# Designing a minibinder against MsrA

The target is bacterial peptide methionine sulfoxide reductase MsrA.

Target sequence: MKNTEIATFGAGCFWCTEAMFQDLKGVHKVASGYSGGHVDQPTYKEVCTGTTGHAEVLQIHFDPTIISYQELLEALWYAHDPTQLNRQGNDIGTQYRSAIYYHNEAQKNAAEASKQAAATLFSQPIVTEITAFSQFYPAEDYHTDYFNLHGENPYCSAVVGPKVKKFRQKFATKLKS

Starting binder sequence: DRESERRFLERILEILIEMKREIKMMIDDMWENGGGNPEEMDRLFYMMVIVNLLIDWVLERLQ

The predicted pose of the binder on its target:
């Protein structure tokens, strides 16, 4: 049996963030979805309204003997701007908020310590929500694996691709071969 | 004046946010319905790039 732990992060549009995390060594699976809101089994359209309370999130299944939760947190701070309240760049809305949904006390403590340590990397305060994980609702299957399936569309070429390339350059030694 | 320009830009931003939301919902509809017309899908993604650039421009001016 593989060693598997779960991390749940919100860092803006999951089309972008899925592509960043799925290629890290030790990450077995990345599932895009919704968490942190009050609507059960939401649709993409419902979450897009910004009224469900959900964030777009990734649920990351990883081998902690290969990549630690702390290393995932370090990647998280690089993957997005955690100083932007209820938005990520030009994705404006509560569904695009920076969030860490911890699955246990060790993750809570690591997330809070990592947030504090990361503060020196930014000129504005980190506003990332750190809250206990409650429920994960998977996104519709046609929203998954966006970068690999739709990488040639104009939005991916102009917006998503450059972000993924920059991330891969930063974490080149930690990527799957 | 500065206050009028700011109110105008904030109104434009609200419209652009709604436009981006609508485009995303249209893409979702097309994927839900089997992927749709590739040319129409391509146009929706181009529209989203344009809206992104406009949002960036407005946000810079509101700083």
């Amino acid at each position: 049996m593989k060693n598997t732990e779960i991390a749940t992060f919100g860092a803006g549009c999951f089309w972008c963030t899925e592509a960043m995390f799925q290629d890290l060594k030790g990450v077995h699976k990345v599932a895009s979805g919704y968490s942190g809101g009050h609507v059960d089994q939401p649709t993409y359209k419902e979450v897009c309204t910004g009224t469900t309370g959900h964030a777009e999130v990734l649920q990351i299944h990883f081998d902690p003997t290969i990549i630690s939760y702390q290393e995932l947190l370090e990647a998280l701070w690089y993957a997005h701007d955690p100083t932007q309240l209820n938005r990520q760049g030009n994705d404006i809305g509560t569904q695009y908020r920076s969030a860490i949904y911890y699955h246990n006390e060790a993750q809570k403590n690591a997330a809070e310590a990592s947030k504090q340590a990361a503060a020196t990397l930014f000129s504005q305060p980190i506003v990332t929500e750190i809250t206990a994980f409650s429920q994960f609702y998977p996104a519709e299957d046609y929203h998954t694996d966006y970068f690999n399936l739709h990488g040639e569309n104009p939005y991916c070429s102009a917006v998503v691709g450059p972000k993924v390339k920059k991330f891969r350059q930063k974490f080149a030694t930690k990527l799957k071969s | 004046d500065r206050e009028s320009e700011r109110r105008f830009l904030e109104r434009i931003l609200e419209i652009l946010i709604e436009m981006k939301r609508e485009i995303k919902m249209m893409i979702d509809d097309m994927w839900e319905n089997g992927g749709g017309n590739p040319e129409e899908m391509d146009r929706l993604f181009y529209m989203m790039v344009i809206v992104n650039l406009l949002i960036d421009w407005v946000l810079e001016r509101l700083q």

All structures and effects on binding described here come from computational prediction, and none has been measured in a laboratory.

## The target's N90 loop and P154

Round 1. What does K20Y, in the binder's first helix, do to the starting design?

Prediction: It is expected to hurt badly. K20 forms a salt bridge with target D91 and hydrogen bonds with target N90, including its backbone. The tyrosine variant cannot be placed reliably on the target, so its contacts are unknown. A bulky, neutral ring is probably a poor substitute for a flexible, charged side chain here.

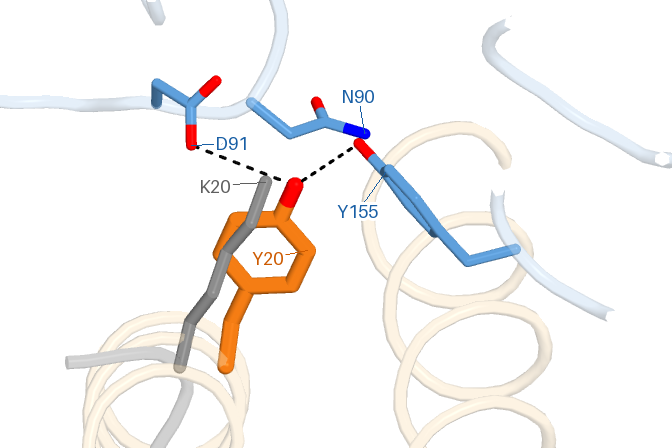
K20Y beside target N90, D91 and Y155, with the old side chain in gray, the new one in orange and target residues in blue. The close-ups each come from a single predicted structure, whose polar contacts are dashed; only those that persist from model to model count as bonds in the text.

Round 2. How does D42Y, in the second helix, fare?

Prediction: The mutation is predicted to be neutral. Aspartate and tyrosine both rest against target P154, and the larger ring finds no further partner. The starting design remains the template, the best design so far and the basis for the next mutation.

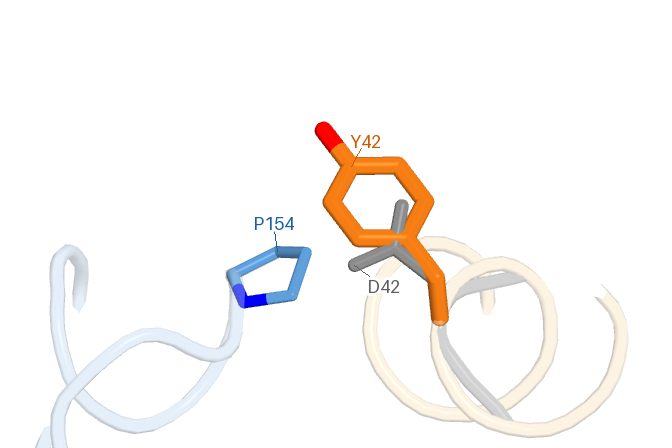
D42Y next to target P154.

## Around the target's Y44, K45 and D91

Round 3. What follows from K24R/M25I in the first helix?

Prediction: The pair is expected to help, and it becomes the template. Like the lysine, R24 lies against target Y44, pairs with D91 and hydrogen bonds to Y96. It adds a hydrogen bond to target Y44 and contact with C48, while I25 keeps methionine's contacts with target K45 and C48. Arginine's broad guanidinium group can serve several partners at once, which may explain the gain, but neither mutation is tested alone.

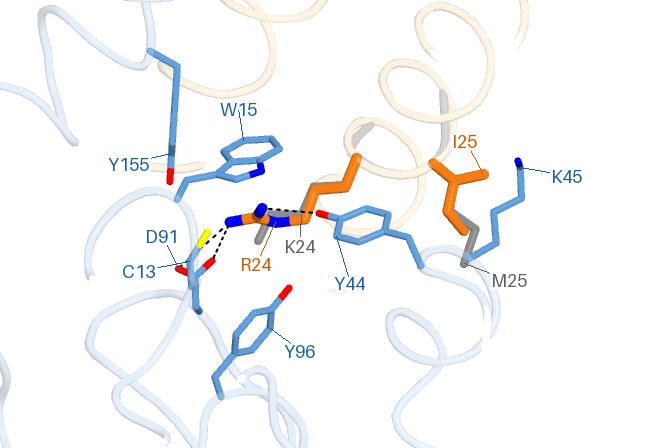
K24R/M25I among target C13, W15, Y44, K45, D91, Y96 and Y155.

Round 4. What is the effect of D28A, one turn further along?

Prediction: No real change is expected. Alanine still touches target Y44, K45 and Y142, but gives up the salt bridge to K45 and the hydrogen bond to H143. It also removes a negative charge near target E140, although binder E32 now approaches that residue and hydrogen bonds to target Y142. These changes may roughly cancel, and the template keeps D28.

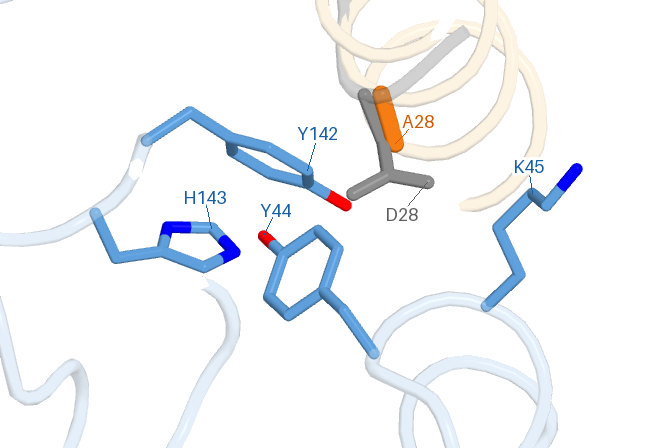
D28A with target Y44, K45, Y142 and H143.

Round 5. And if the neighboring aspartates change together, as D28A/D29S?

Prediction: This too is predicted to be neutral, and it is not kept. Both positions lose their salt bridges to target K45, though S29 offers a hydrogen bond instead. Binder E32 is still available to pair with that lysine, which may make these charges dispensable.

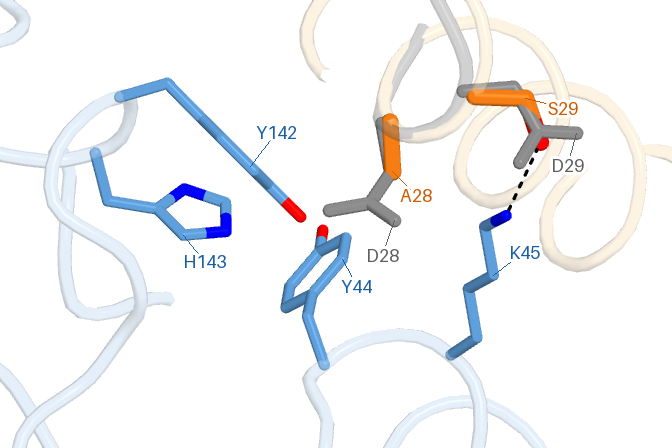
D28A/D29S with target Y44, K45, Y142 and H143.

Round 6. How does the template respond to K20R in the first helix?

Prediction: The result is a large predicted loss. Arginine keeps the salt bridge to target D91 and gains a hydrogen bond to Y155, but lacks lysine's hydrogen bonds to N90. Binder L59 also loses contact with target I92. Positive charge alone appears insufficient, and together with K20Y this suggests that the site suits lysine's slim shape and compact tip.

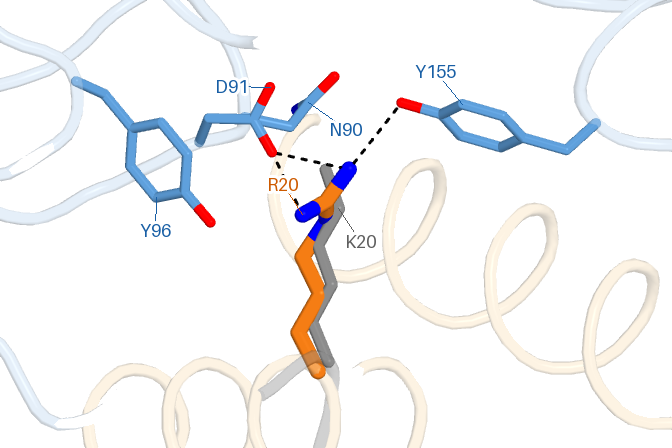
K20R beside target N90, D91, Y96 and Y155.

## The target's W15, P154 and Y155 surface

Round 7. What does R21I/F45I, with a mutation in each helix, bring?

Prediction: The pair is predicted to be strongly deleterious. I21 touches target C48 just as arginine does. F45 spans target W15, Y146, N153, P154 and Y155, whereas I45 reaches only Y155. Binder D42 and Y46 also come away from target P154, and binder M48 from target W15. Branched isoleucine may fit this surface poorly, but its effect cannot be separated from that of R21I.

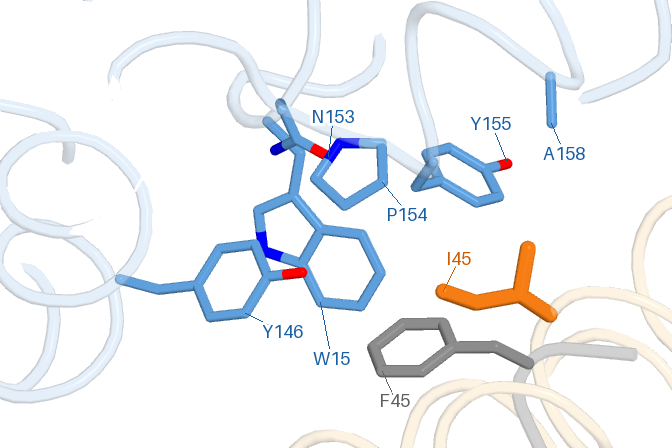
F45I against target W15, Y146, N153, P154, Y155 and A158.

Round 8. Where does M48L, in the second helix, leave the design?

Prediction: Binding is expected to stay about level. Methionine touches target W15 and Y155, and the shorter leucine retains only Y155. The contact with W15 seems dispensable at this position, but the template keeps M48.

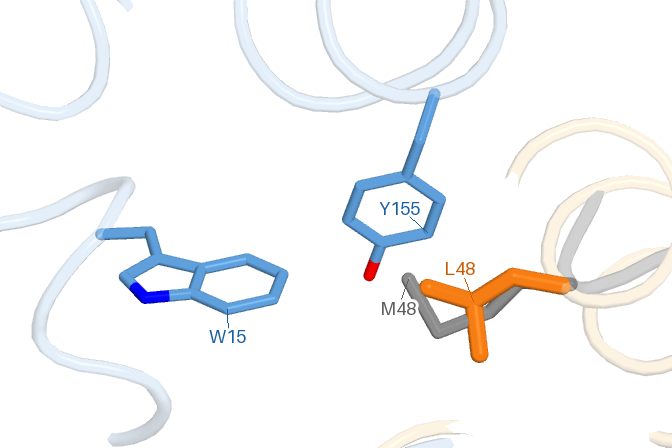
M48L next to target W15 and Y155.

Round 9. What happens with F45M in the same helix?

Prediction: It is predicted to be neutral and is not adopted. Methionine loses the ring's contact with target W15 but still covers Y146, N153, P154 and Y155. A flexible, nonpolar chain can plausibly follow much the same surface as phenylalanine.

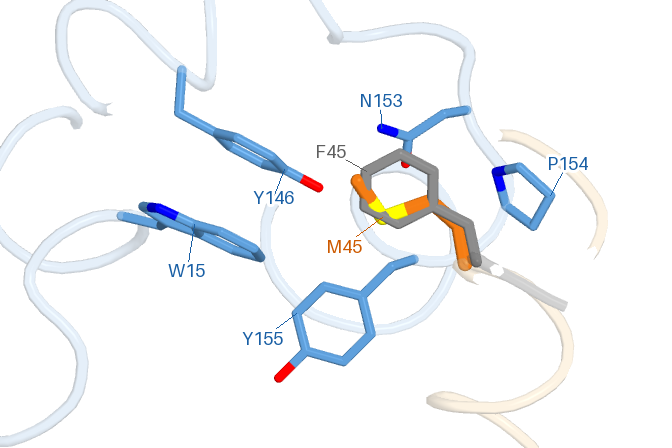
F45M against target W15, Y146, N153, P154 and Y155.

Round 10. How does D42A, near the start of the second helix, compare with the template?

Prediction: Neither a gain nor a loss is expected, so D42 stays. Aspartate leans on target P154, while alanine only grazes it. Since tyrosine is also tolerated, this position probably contributes little.

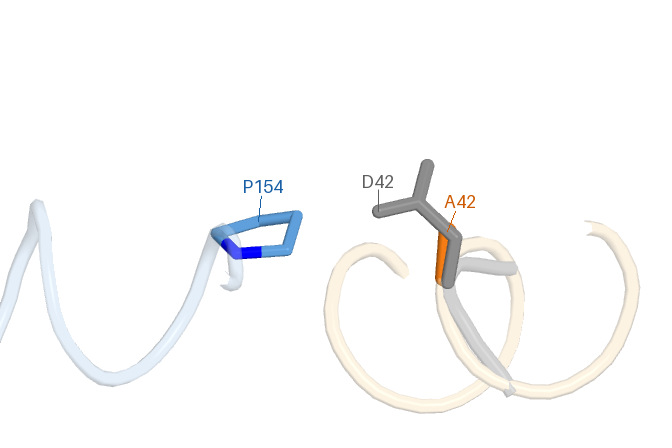
D42A next to target P154.

## Between the target's N90 and A158

Round 11. What comes of N52S, midway along the second helix?

Prediction: This is a predicted gain, and S52 joins R24 and I25 in the template. Asparagine sits against target N90 and hydrogen bonds to it, whereas serine only brushes N90 and Y155. Binder D56 now settles against target N90, and binder K20 trades its hydrogen bond to the N90 backbone for one to target Y155. Serine's own contacts do not explain the gain, though its small size may let its neighbors fit better.

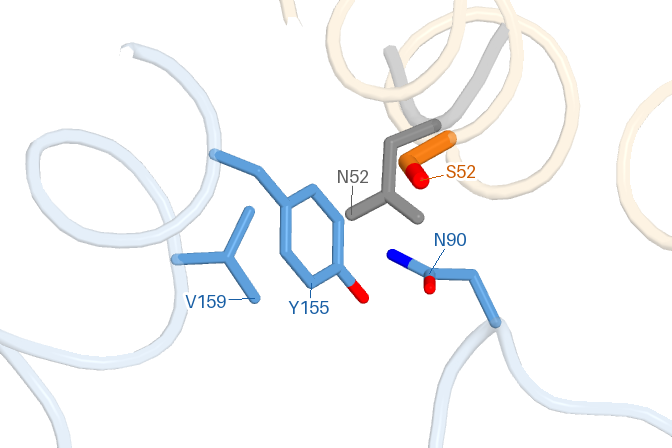
N52S with target N90, Y155 and V159.

Round 12. What does D42Y/V49A, also in the second helix, do to this template?

Prediction: The combination is predicted to be neutral and is set aside. Y42 keeps the contact with target P154. Valine touches target P154, Y155 and A158, but alanine reaches only Y155, and binder F45 also loses target P154. A new hydrogen bond from binder R24 to target Y155 may offset the thinner packing.

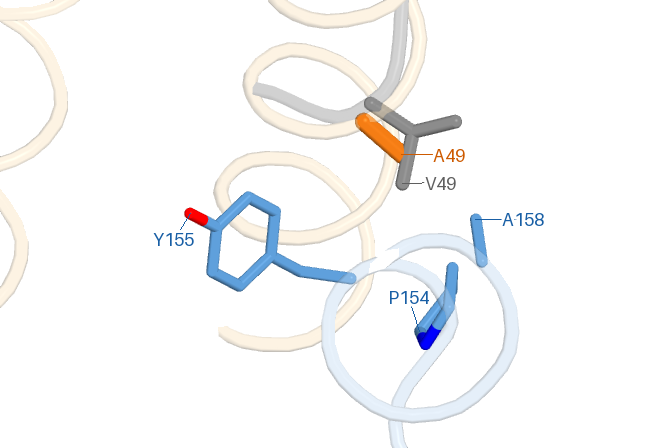
V49A beside target P154, Y155 and A158.

## From the target's K45 across its aromatic face

Round 13. How does I25V/D28E in the first helix turn out?

Prediction: It is expected to hurt severely. The shorter V25 holds on to target K45 but loses C48. The longer E28 still meets target Y44, Y142 and H143, but loses the salt bridge to K45 and the hydrogen bond to Y142. Binder R24 also leaves target C48 and D91 for target W15 and E56. Since D28A is tolerated, this rearrangement seems a likelier cause than the lost K45 bridge, though neither mutation can be singled out.

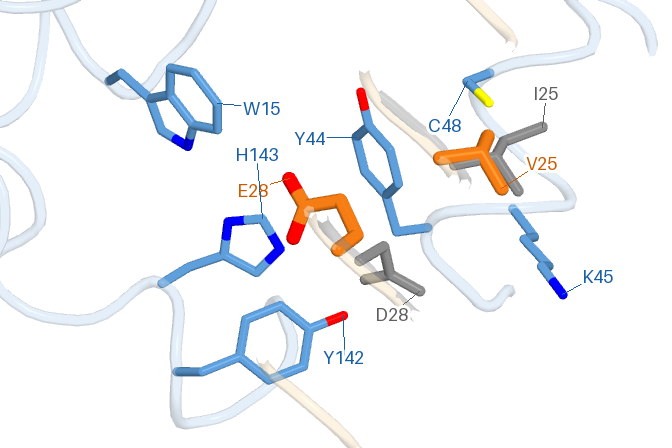
I25V/D28E among target W15, Y44, K45, C48, Y142 and H143.

Round 14. What is the effect of L53F in the second helix?

Prediction: No appreciable change is expected, and L53 stays. Neither leucine nor phenylalanine makes lasting contact with the target, so the added nonpolar surface apparently goes unused.

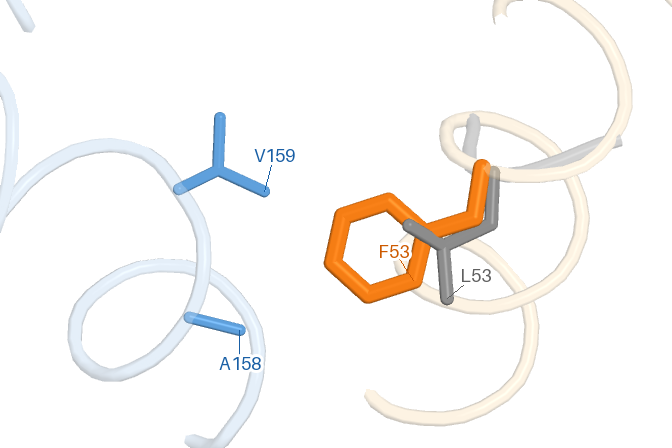
L53F shown with target A158 and V159.

Round 15. What follows from F45G in that helix?

Prediction: It is predicted to be neutral, and the template keeps F45. Glycine only skims target N153, P154 and Y155, and the ring's contacts with W15 and Y146 vanish. Binder M48 and V49 lose some packing too, while a backbone hydrogen bond appears between binder M41 and target N153. The contacts do not readily explain this tolerance, which cautions against blaming the R21I/F45I result simply on the missing ring.

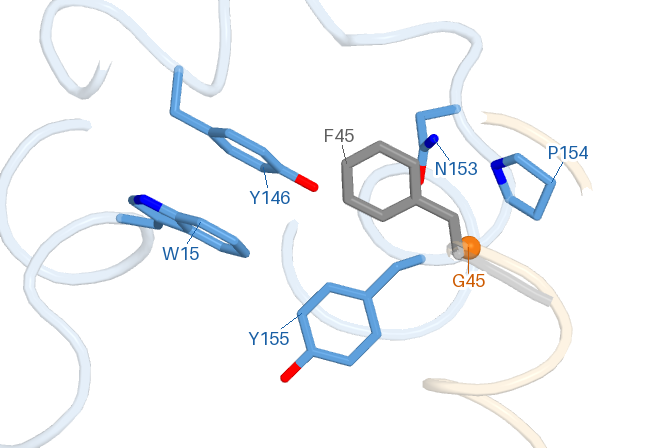
F45G with target W15, Y146, N153, P154 and Y155.

Round 16. How does W31Q/V49I, spanning both helices, fare?

Prediction: Binding is expected to be much the same, and neither mutation is kept. Tryptophan covers target W15, Y142, H143, Y146 and H150. Glutamine retains only Y142 and Y146, but adds a hydrogen bond to Y146 that may partly compensate. I49 meets target P154, Y155 and A158 just as valine does.

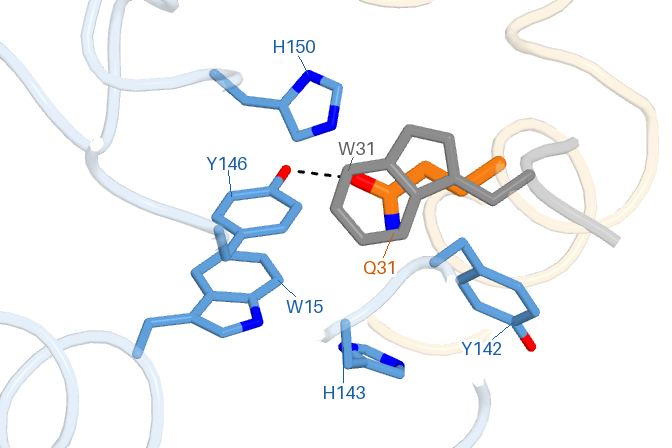
W31Q among target W15, Y142, H143, Y146 and H150.

Round 17. What does D29L/E32R do at the end of the first helix?

Prediction: The pair is predicted to be neutral, leaving the template unchanged. L29 has no lasting target contact, and R32 keeps only the contact with target Y142. Both lose their salt bridges to target K45, as does binder D28. These ion pairs therefore seem to add little even as a group, perhaps because water competes for the charges.

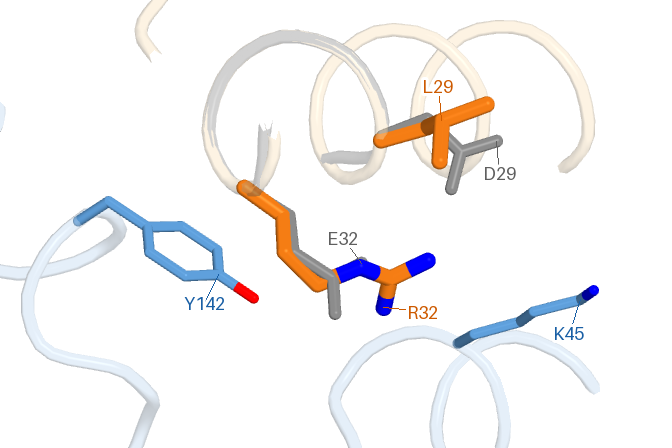
D29L/E32R next to target K45 and Y142.

## The whole interface

The best design overall carries K24R/M25I/N52S. It is a large predicted gain over the start, and its interface is modelled with confidence.

Final binder sequence: DRESERRFLERILEILIEMKREIRIMIDDMWENGGGNPEEMDRLFYMMVIVSLLIDWVLERLQ

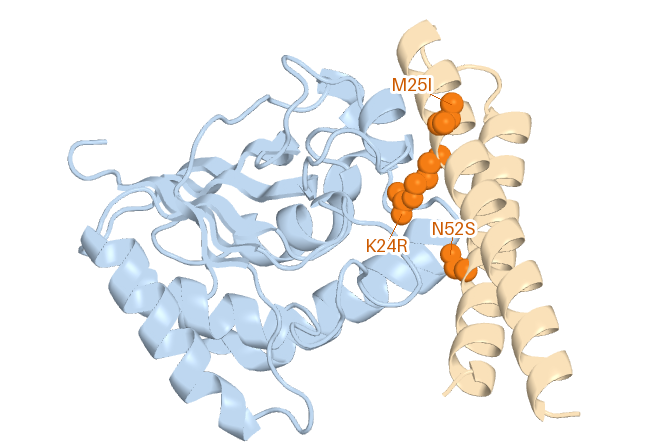
The final complex, with the target in pale blue, the binder in pale orange and the side chains that differ from the start as orange spheres.

The predictions favor a binder that meets the target's N90 and D91 with particular basic side chains. At binder position 20 they favor lysine, which pairs with target D91 and hydrogen bonds to N90 and Y155. At position 24 they favor arginine, linking target Y44, D91 and Y96, in combination with isoleucine at 25 against target K45 and C48. At position 52, the small serine is preferred to asparagine.

Around these positions, binder L13, I17 and L59 offer nonpolar contact to target I92, and binder D56 hydrogen bonds to target N90, although none of them is tested by mutation. Binder W31, F45, M48 and V49 cover the target's aromatic face, yet each accepts a replacement with little predicted effect. Positions 42 and 53 and the acidic residues facing target K45 are similarly forgiving.

The changes to avoid, according to the predictions, are tyrosine or arginine at position 20 and the pairs R21I/F45I and I25V/D28E. Chemical similarity is an unreliable guide here, since some conservative swaps are expected to cost far more than removing a whole aromatic ring. The predictions favor keeping binder K20 and R24 seated against the target's N90 and D91 loop.